User: How does this starting minibinder sit on its target, human Neuralized-like protein 4 (NEURL4)?

Starting design: SDAYRLFFEARRIIEEGGDPEEALKKAKEAFELFIKEGNLEFAAFTAVVIVELLKKLGKDPEEIKKWIEIAIELAEKAGNKLLVRIARKLEKE

Target: TLEFLENHGKNILLSNGNRTATRVASYNQGIVVINQPLVPQLLVQVRIDFLNRQWTSSLVLGVITCAPERLNFPASACALKRAAWLLRGRGVFHNGLKICEKFGPNLDTCPEGTILGLRLDSSGGLHLHVNGVDQGVAVPDVPQPCHALVDLYGQCEQVTIVNP

Advisor: The binder's first helix lays Tyr4, Arg5 and Phe8 against target Phe50, while its Arg11 and Arg12 form salt bridges with target Glu157. Binder Phe42 and Phe45, on helix 3, cover target Leu13 and Val24, and binder Leu83, on helix 5, also meets that leucine. All structures and binding effects here come from computation, not experiment.

User: Binder Tyr4 hydrogen-bonds to target Ser15 and touches target Phe50 and Gln158. Is binding diminished with leucine in place of Tyr4, plus tyrosine in place of Phe45 over target Leu13 and Val24?

Advisor: Yes, predicted binding is diminished, so the starting design remains the template, meaning the best so far. Leu4 keeps only target Phe50. Tyr45 keeps both neighbors, but binder Arg11 loses its hydrogen bond to the target Arg23 backbone. Leucine may cover too little surface, though either substitution could be responsible.

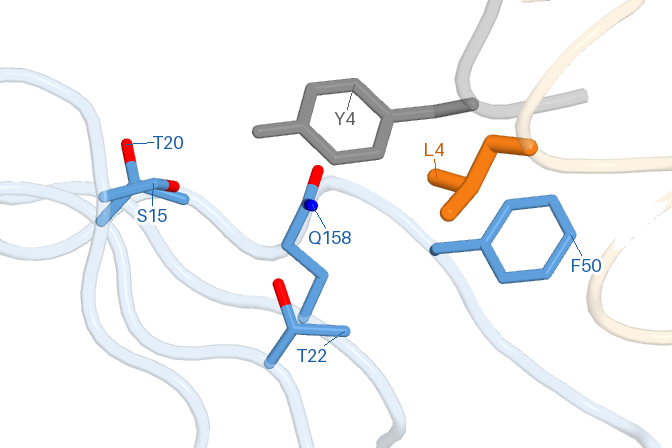
Leucine (orange) in place of Tyr4 (gray), with target residues including Ser15, Phe50 and Gln158 in blue. In every panel, a dashed line is a polar contact in that particular model; a bond that most other predictions lack is treated as absent in the text.

User: Is a mutant with leucine in place of Tyr4 and alanines in place of Thr46 and Val48, which lack steady target contacts, tighter or looser?

Advisor: Far looser, by prediction, and it has no reliable placement on the target. Trimming helix 3 may weaken the binder's own packing, compounding the loss of the ring.

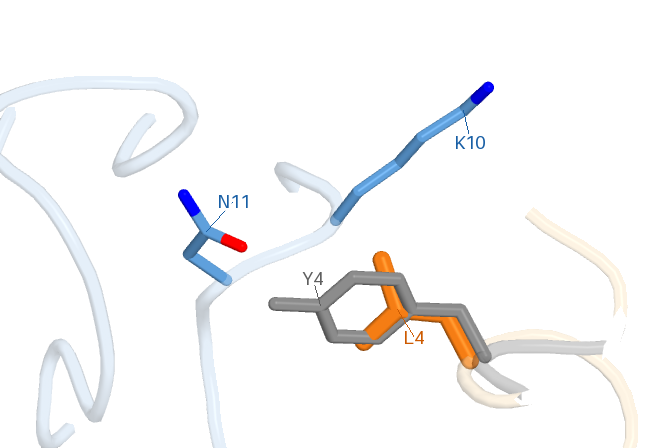
Leucine in place of Tyr4, with the old binder laid onto the new pose, near target Lys10 and Asn11.

User: Binder Arg5 touches target Phe50 and pairs with target Glu112; Arg12 touches target Asn52 and pairs with target Glu157. Are lysines in place of both, with leucine in place of Tyr4, beneficial?

Advisor: No, they are predicted to be highly detrimental, and no dependable pose emerges. Lysine preserves both positive charges, so charge alone appears insufficient to hold this helix in place.

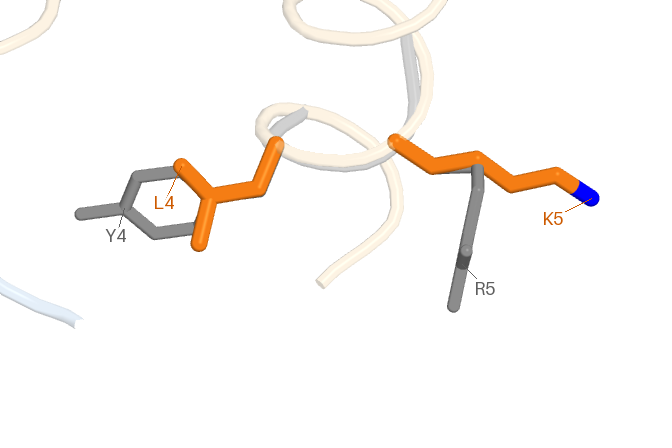
Leucine in place of Tyr4 and lysine in place of Arg5, with the old binder laid onto the new pose.

User: What is tyrosine in place of the salt-bridging Arg12, again with leucine in place of Tyr4, likely to do to binding?

Advisor: Likely diminish it greatly. The modelled arrangement is too uncertain for contacts to explain why.

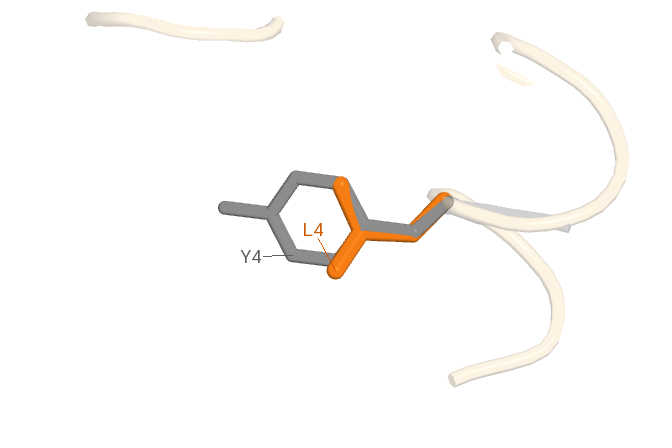
Leucine in place of Tyr4, with the old binder superimposed on the new pose.

User: Binder Glu15 only grazes target Ser26. Does tyrosine in place of Glu15, with leucine in place of Tyr4, diminish binding?

Advisor: Yes, sharply, in the prediction. The binder shifts: Tyr15 lies against target Phe50 and hydrogen-bonds to target Asn52 and Glu157, while Leu4 hardly reaches the surface and Phe8 leaves target Thr22 and Glu157. The new contacts apparently fail to repay those lost.

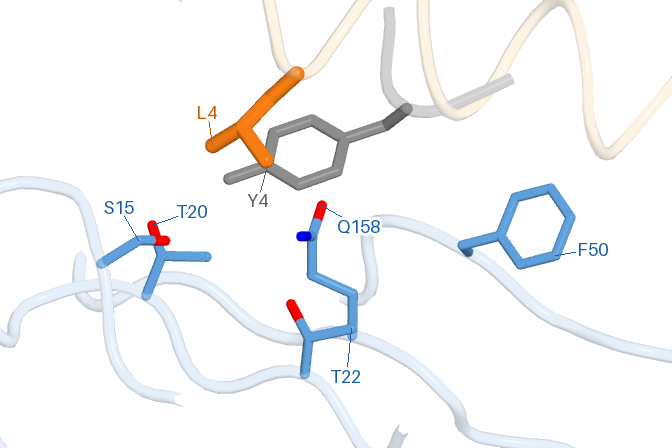
Leucine in place of Tyr4, shown with target Ser15, Thr20, Phe50 and Gln158.

User: Is binding tighter or looser with phenylalanine in place of Tyr4, the partner of target Ser15, and aspartate in place of Arg85, which has no steady target contact?

Advisor: Tighter, as computed, and this mutant becomes the template. Phe4 rests on target Phe50 without the hydrogen bond, binder Glu41 leaves target Ser15, and Asp85 stays off the interface. The hydroxyl seems dispensable, and a plain ring may suit the target's phenylalanine, but neither substitution can be credited alone.

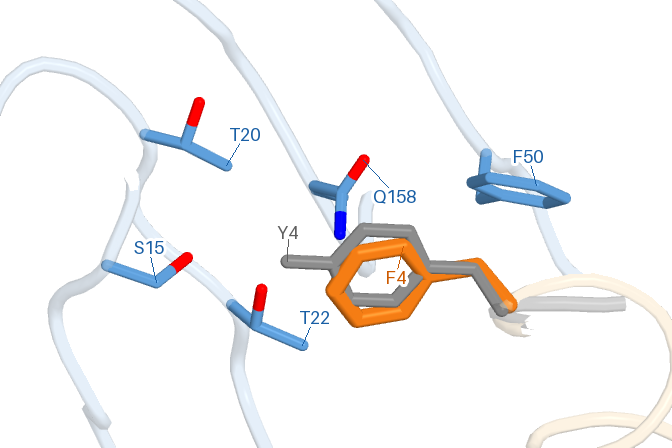
Phenylalanine in place of Tyr4, shown with target Ser15, Phe50 and Gln158.

User: Take leucine in place of Phe4 against target Phe50 and, off the interface, glutamate in place of Lys81 and arginine in place of Asp85. Is that beneficial?

Advisor: No, it is strongly detrimental to predicted binding. Leu4 merely brushes target Phe50 and Gln158, and gains elsewhere, including binder Phe7 on target Val24, do not compensate. The shorter side chain probably cannot replace the ring, although the charge reversals may also matter.

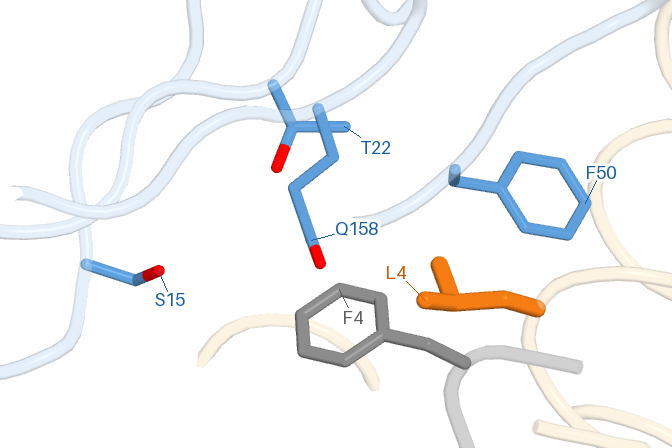
Leucine in place of Phe4, shown with target Ser15, Thr22, Phe50 and Gln158.

User: Binder Leu83 touches target Leu13, Glu16 skims target Gln54, and binder positions 82, 85 and 86 lack steady contacts. What is likely with arginine in place of Glu16, tryptophan in place of Leu82, isoleucine in place of Leu83, glutamate in place of Asp85 and leucine in place of Ile86?

Advisor: Slightly enhanced binding is predicted, so all five enter the template. Ile83 keeps target Leu13, Trp82 lightly reaches target Lys10 and Val24, and the others make no lasting contact. The large indole may extend the nonpolar patch, but its contribution is not isolated.

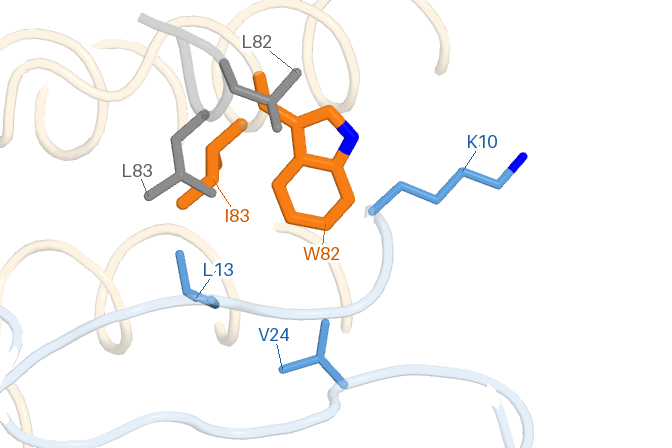
Isoleucine in place of Leu83 and tryptophan in place of Leu82, with target Lys10, Leu13 and Val24.

User: Binder Arg11 hydrogen-bonds to the target backbone at Arg23 and Ser26 and, like Arg12, pairs with target Glu157. Is binding diminished with lysine in place of Arg11 and serine in place of Arg12?

Advisor: Yes, modelled binding is diminished. Lys11 keeps the salt bridge but loses those backbone bonds, and Ser12 gives up target Asn52 and Glu157. The loss could reflect arginine's richer hydrogen bonding at 11, serine's short reach at 12, or both.

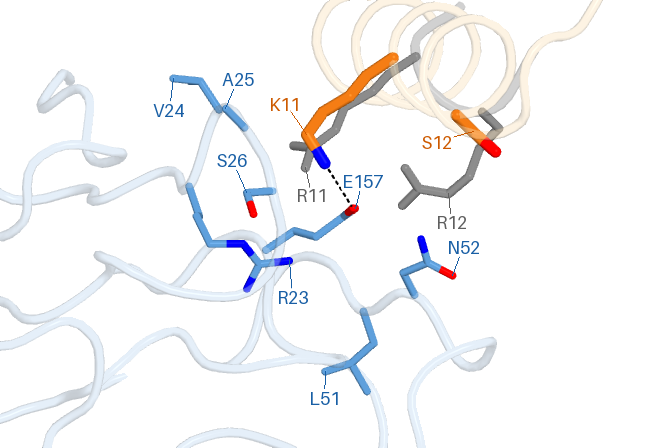
Lysine in place of Arg11 and serine in place of Arg12, with target Arg23, Ser26, Asn52 and Glu157.

User: Tighter or looser with methionine in place of Val49 and arginine in place of Lys81, both off the interface?

Advisor: Neither; predicted affinity roughly matches the template, which stays. Neither new side chain engages the target. Binder Arg16 gains a hydrogen bond to target Gln54 while Arg11 loses its salt bridge, perhaps an even trade.

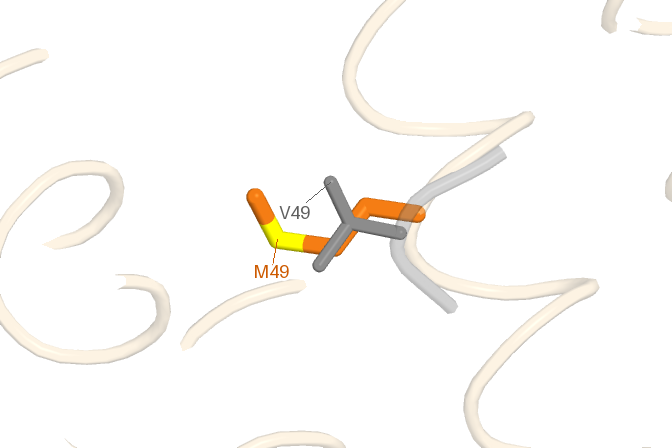
Methionine in place of binder Val49.

User: Binder Ala27, on helix 2, has no steady target contact, and Ile83 meets target Leu13. Are methionine in place of Ala27 and leucine in place of Ile83 beneficial?

Advisor: Yes, the pair is predicted to be beneficial and joins the template. Leu83 touches the same target residue and Met27 none, so the contacts do not explain the gain. Leucine's different branching may fit better, or methionine may improve internal packing.

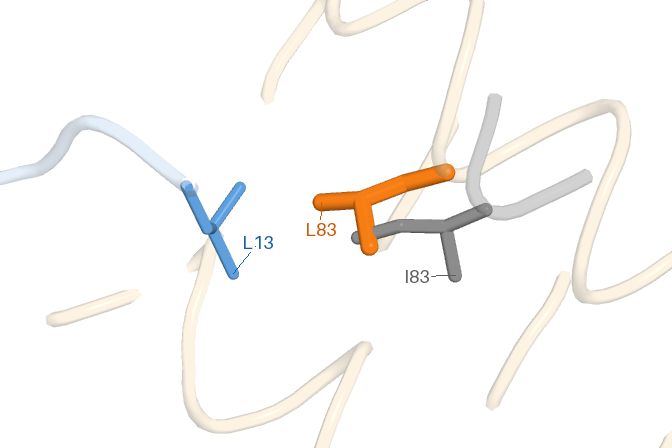
Leucine in place of Ile83, beside target Leu13.

User: What is tyrosine in place of Arg12 likely to do alone, given that arginine's contacts with target Asn52 and Glu157?

Advisor: Likely little to predicted binding, so the template stays. Tyr12 lies against both residues, and a hydrogen bond to target Glu157 seems to stand in for the salt bridge. This points toward Leu4 in their earlier pairing, though the template differed.

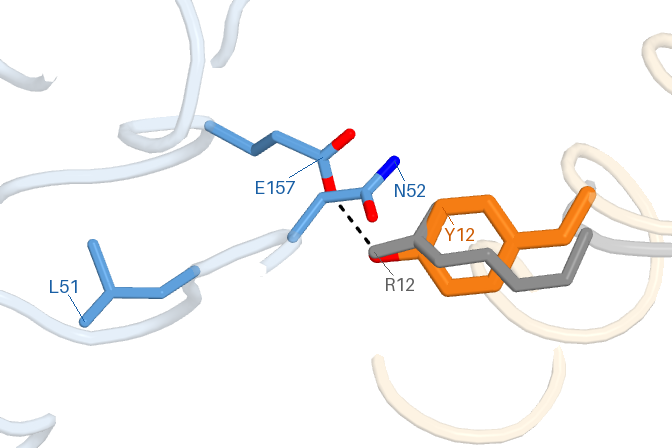
Tyrosine in place of Arg12, with target Leu51, Asn52 and Glu157.

User: Is binding diminished with alanine in place of Met27, methionine in place of Val49 and arginine in place of Lys81, all off the interface?

Advisor: No, it is computed to be essentially undiminished, with no new contacts, and the template stays. Since the latter two substitutions were neutral together, Met27 looks dispensable, suggesting that Leu83 supplied the earlier gain.

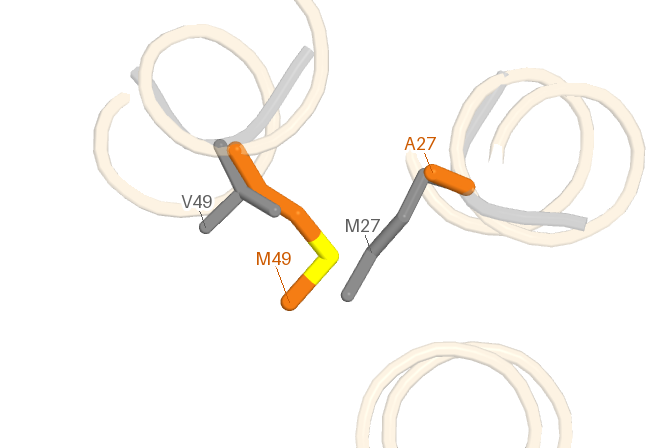
Alanine in place of binder Met27 and methionine in place of Val49.

User: With only tyrosine in place of Phe45, over target Leu13 and Val24, is the mutant tighter or looser?

Advisor: Neither; expected affinity is about the same, and Phe45 stays. Tyr45 covers the same residues, presumably because the ring does the work. Binder Arg11 moves its backbone hydrogen bond from target Arg23 to Val24. This also casts suspicion on Leu4 in the first mutant.

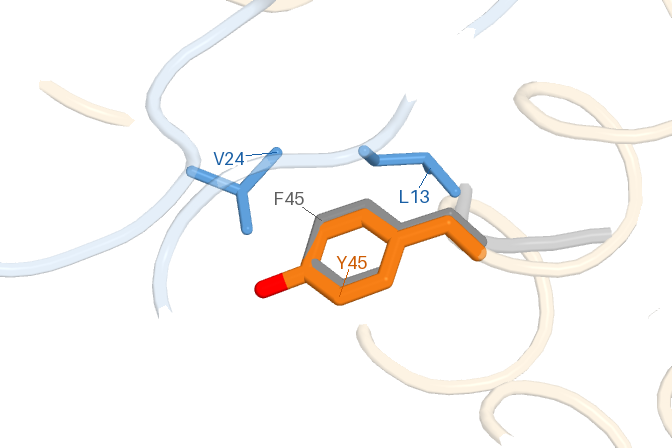
Tyrosine in place of Phe45, with target Leu13 and Val24.

User: Which design is best overall, and what does this target want from a binder?

Advisor: The best is the current template: SDAFRLFFEARRIIERGGDPEEALKKMKEAFELFIKEGNLEFAAFTAVVIVELLKKLGKDPEEIKKWIEIAIELAEKAGNKWLVELARKLEKE

It differs from the start by Phe4, Arg16, Met27, Trp82, Glu85 and Leu86. Its predicted binding is far better, and its interface is modelled with confidence.

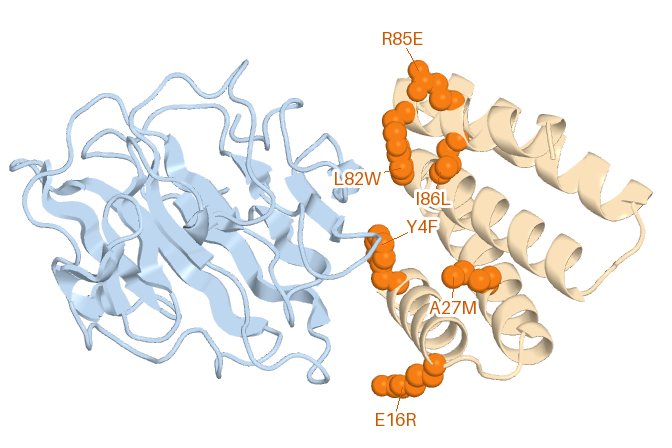
The final complex, with the target pale blue, the binder pale orange and side chains that differ from the start as orange spheres.

The predictions favor two nonpolar patches with polar support. Binder Phe4 and Phe8 cover target Phe50, while binder Phe42, Phe45, Trp82 and Leu83 gather around target Leu13, with 42 and 45 also covering target Val24. Position 45 accepts tyrosine, and 83 seems to prefer leucine to isoleucine. Positions 8 and 42 are never varied, so their importance is inferred from contacts alone.

Near target Glu157, the predictions favor arginine at binder position 11, where it also reaches the target backbone, and a long hydrogen-bonding side chain, arginine or tyrosine, at 12. They disfavor changing that pair to lysine and serine. Above all, they favor keeping an aromatic ring at position 4: leucine there is never tested alone, but every mutant carrying it is predicted to bind worse.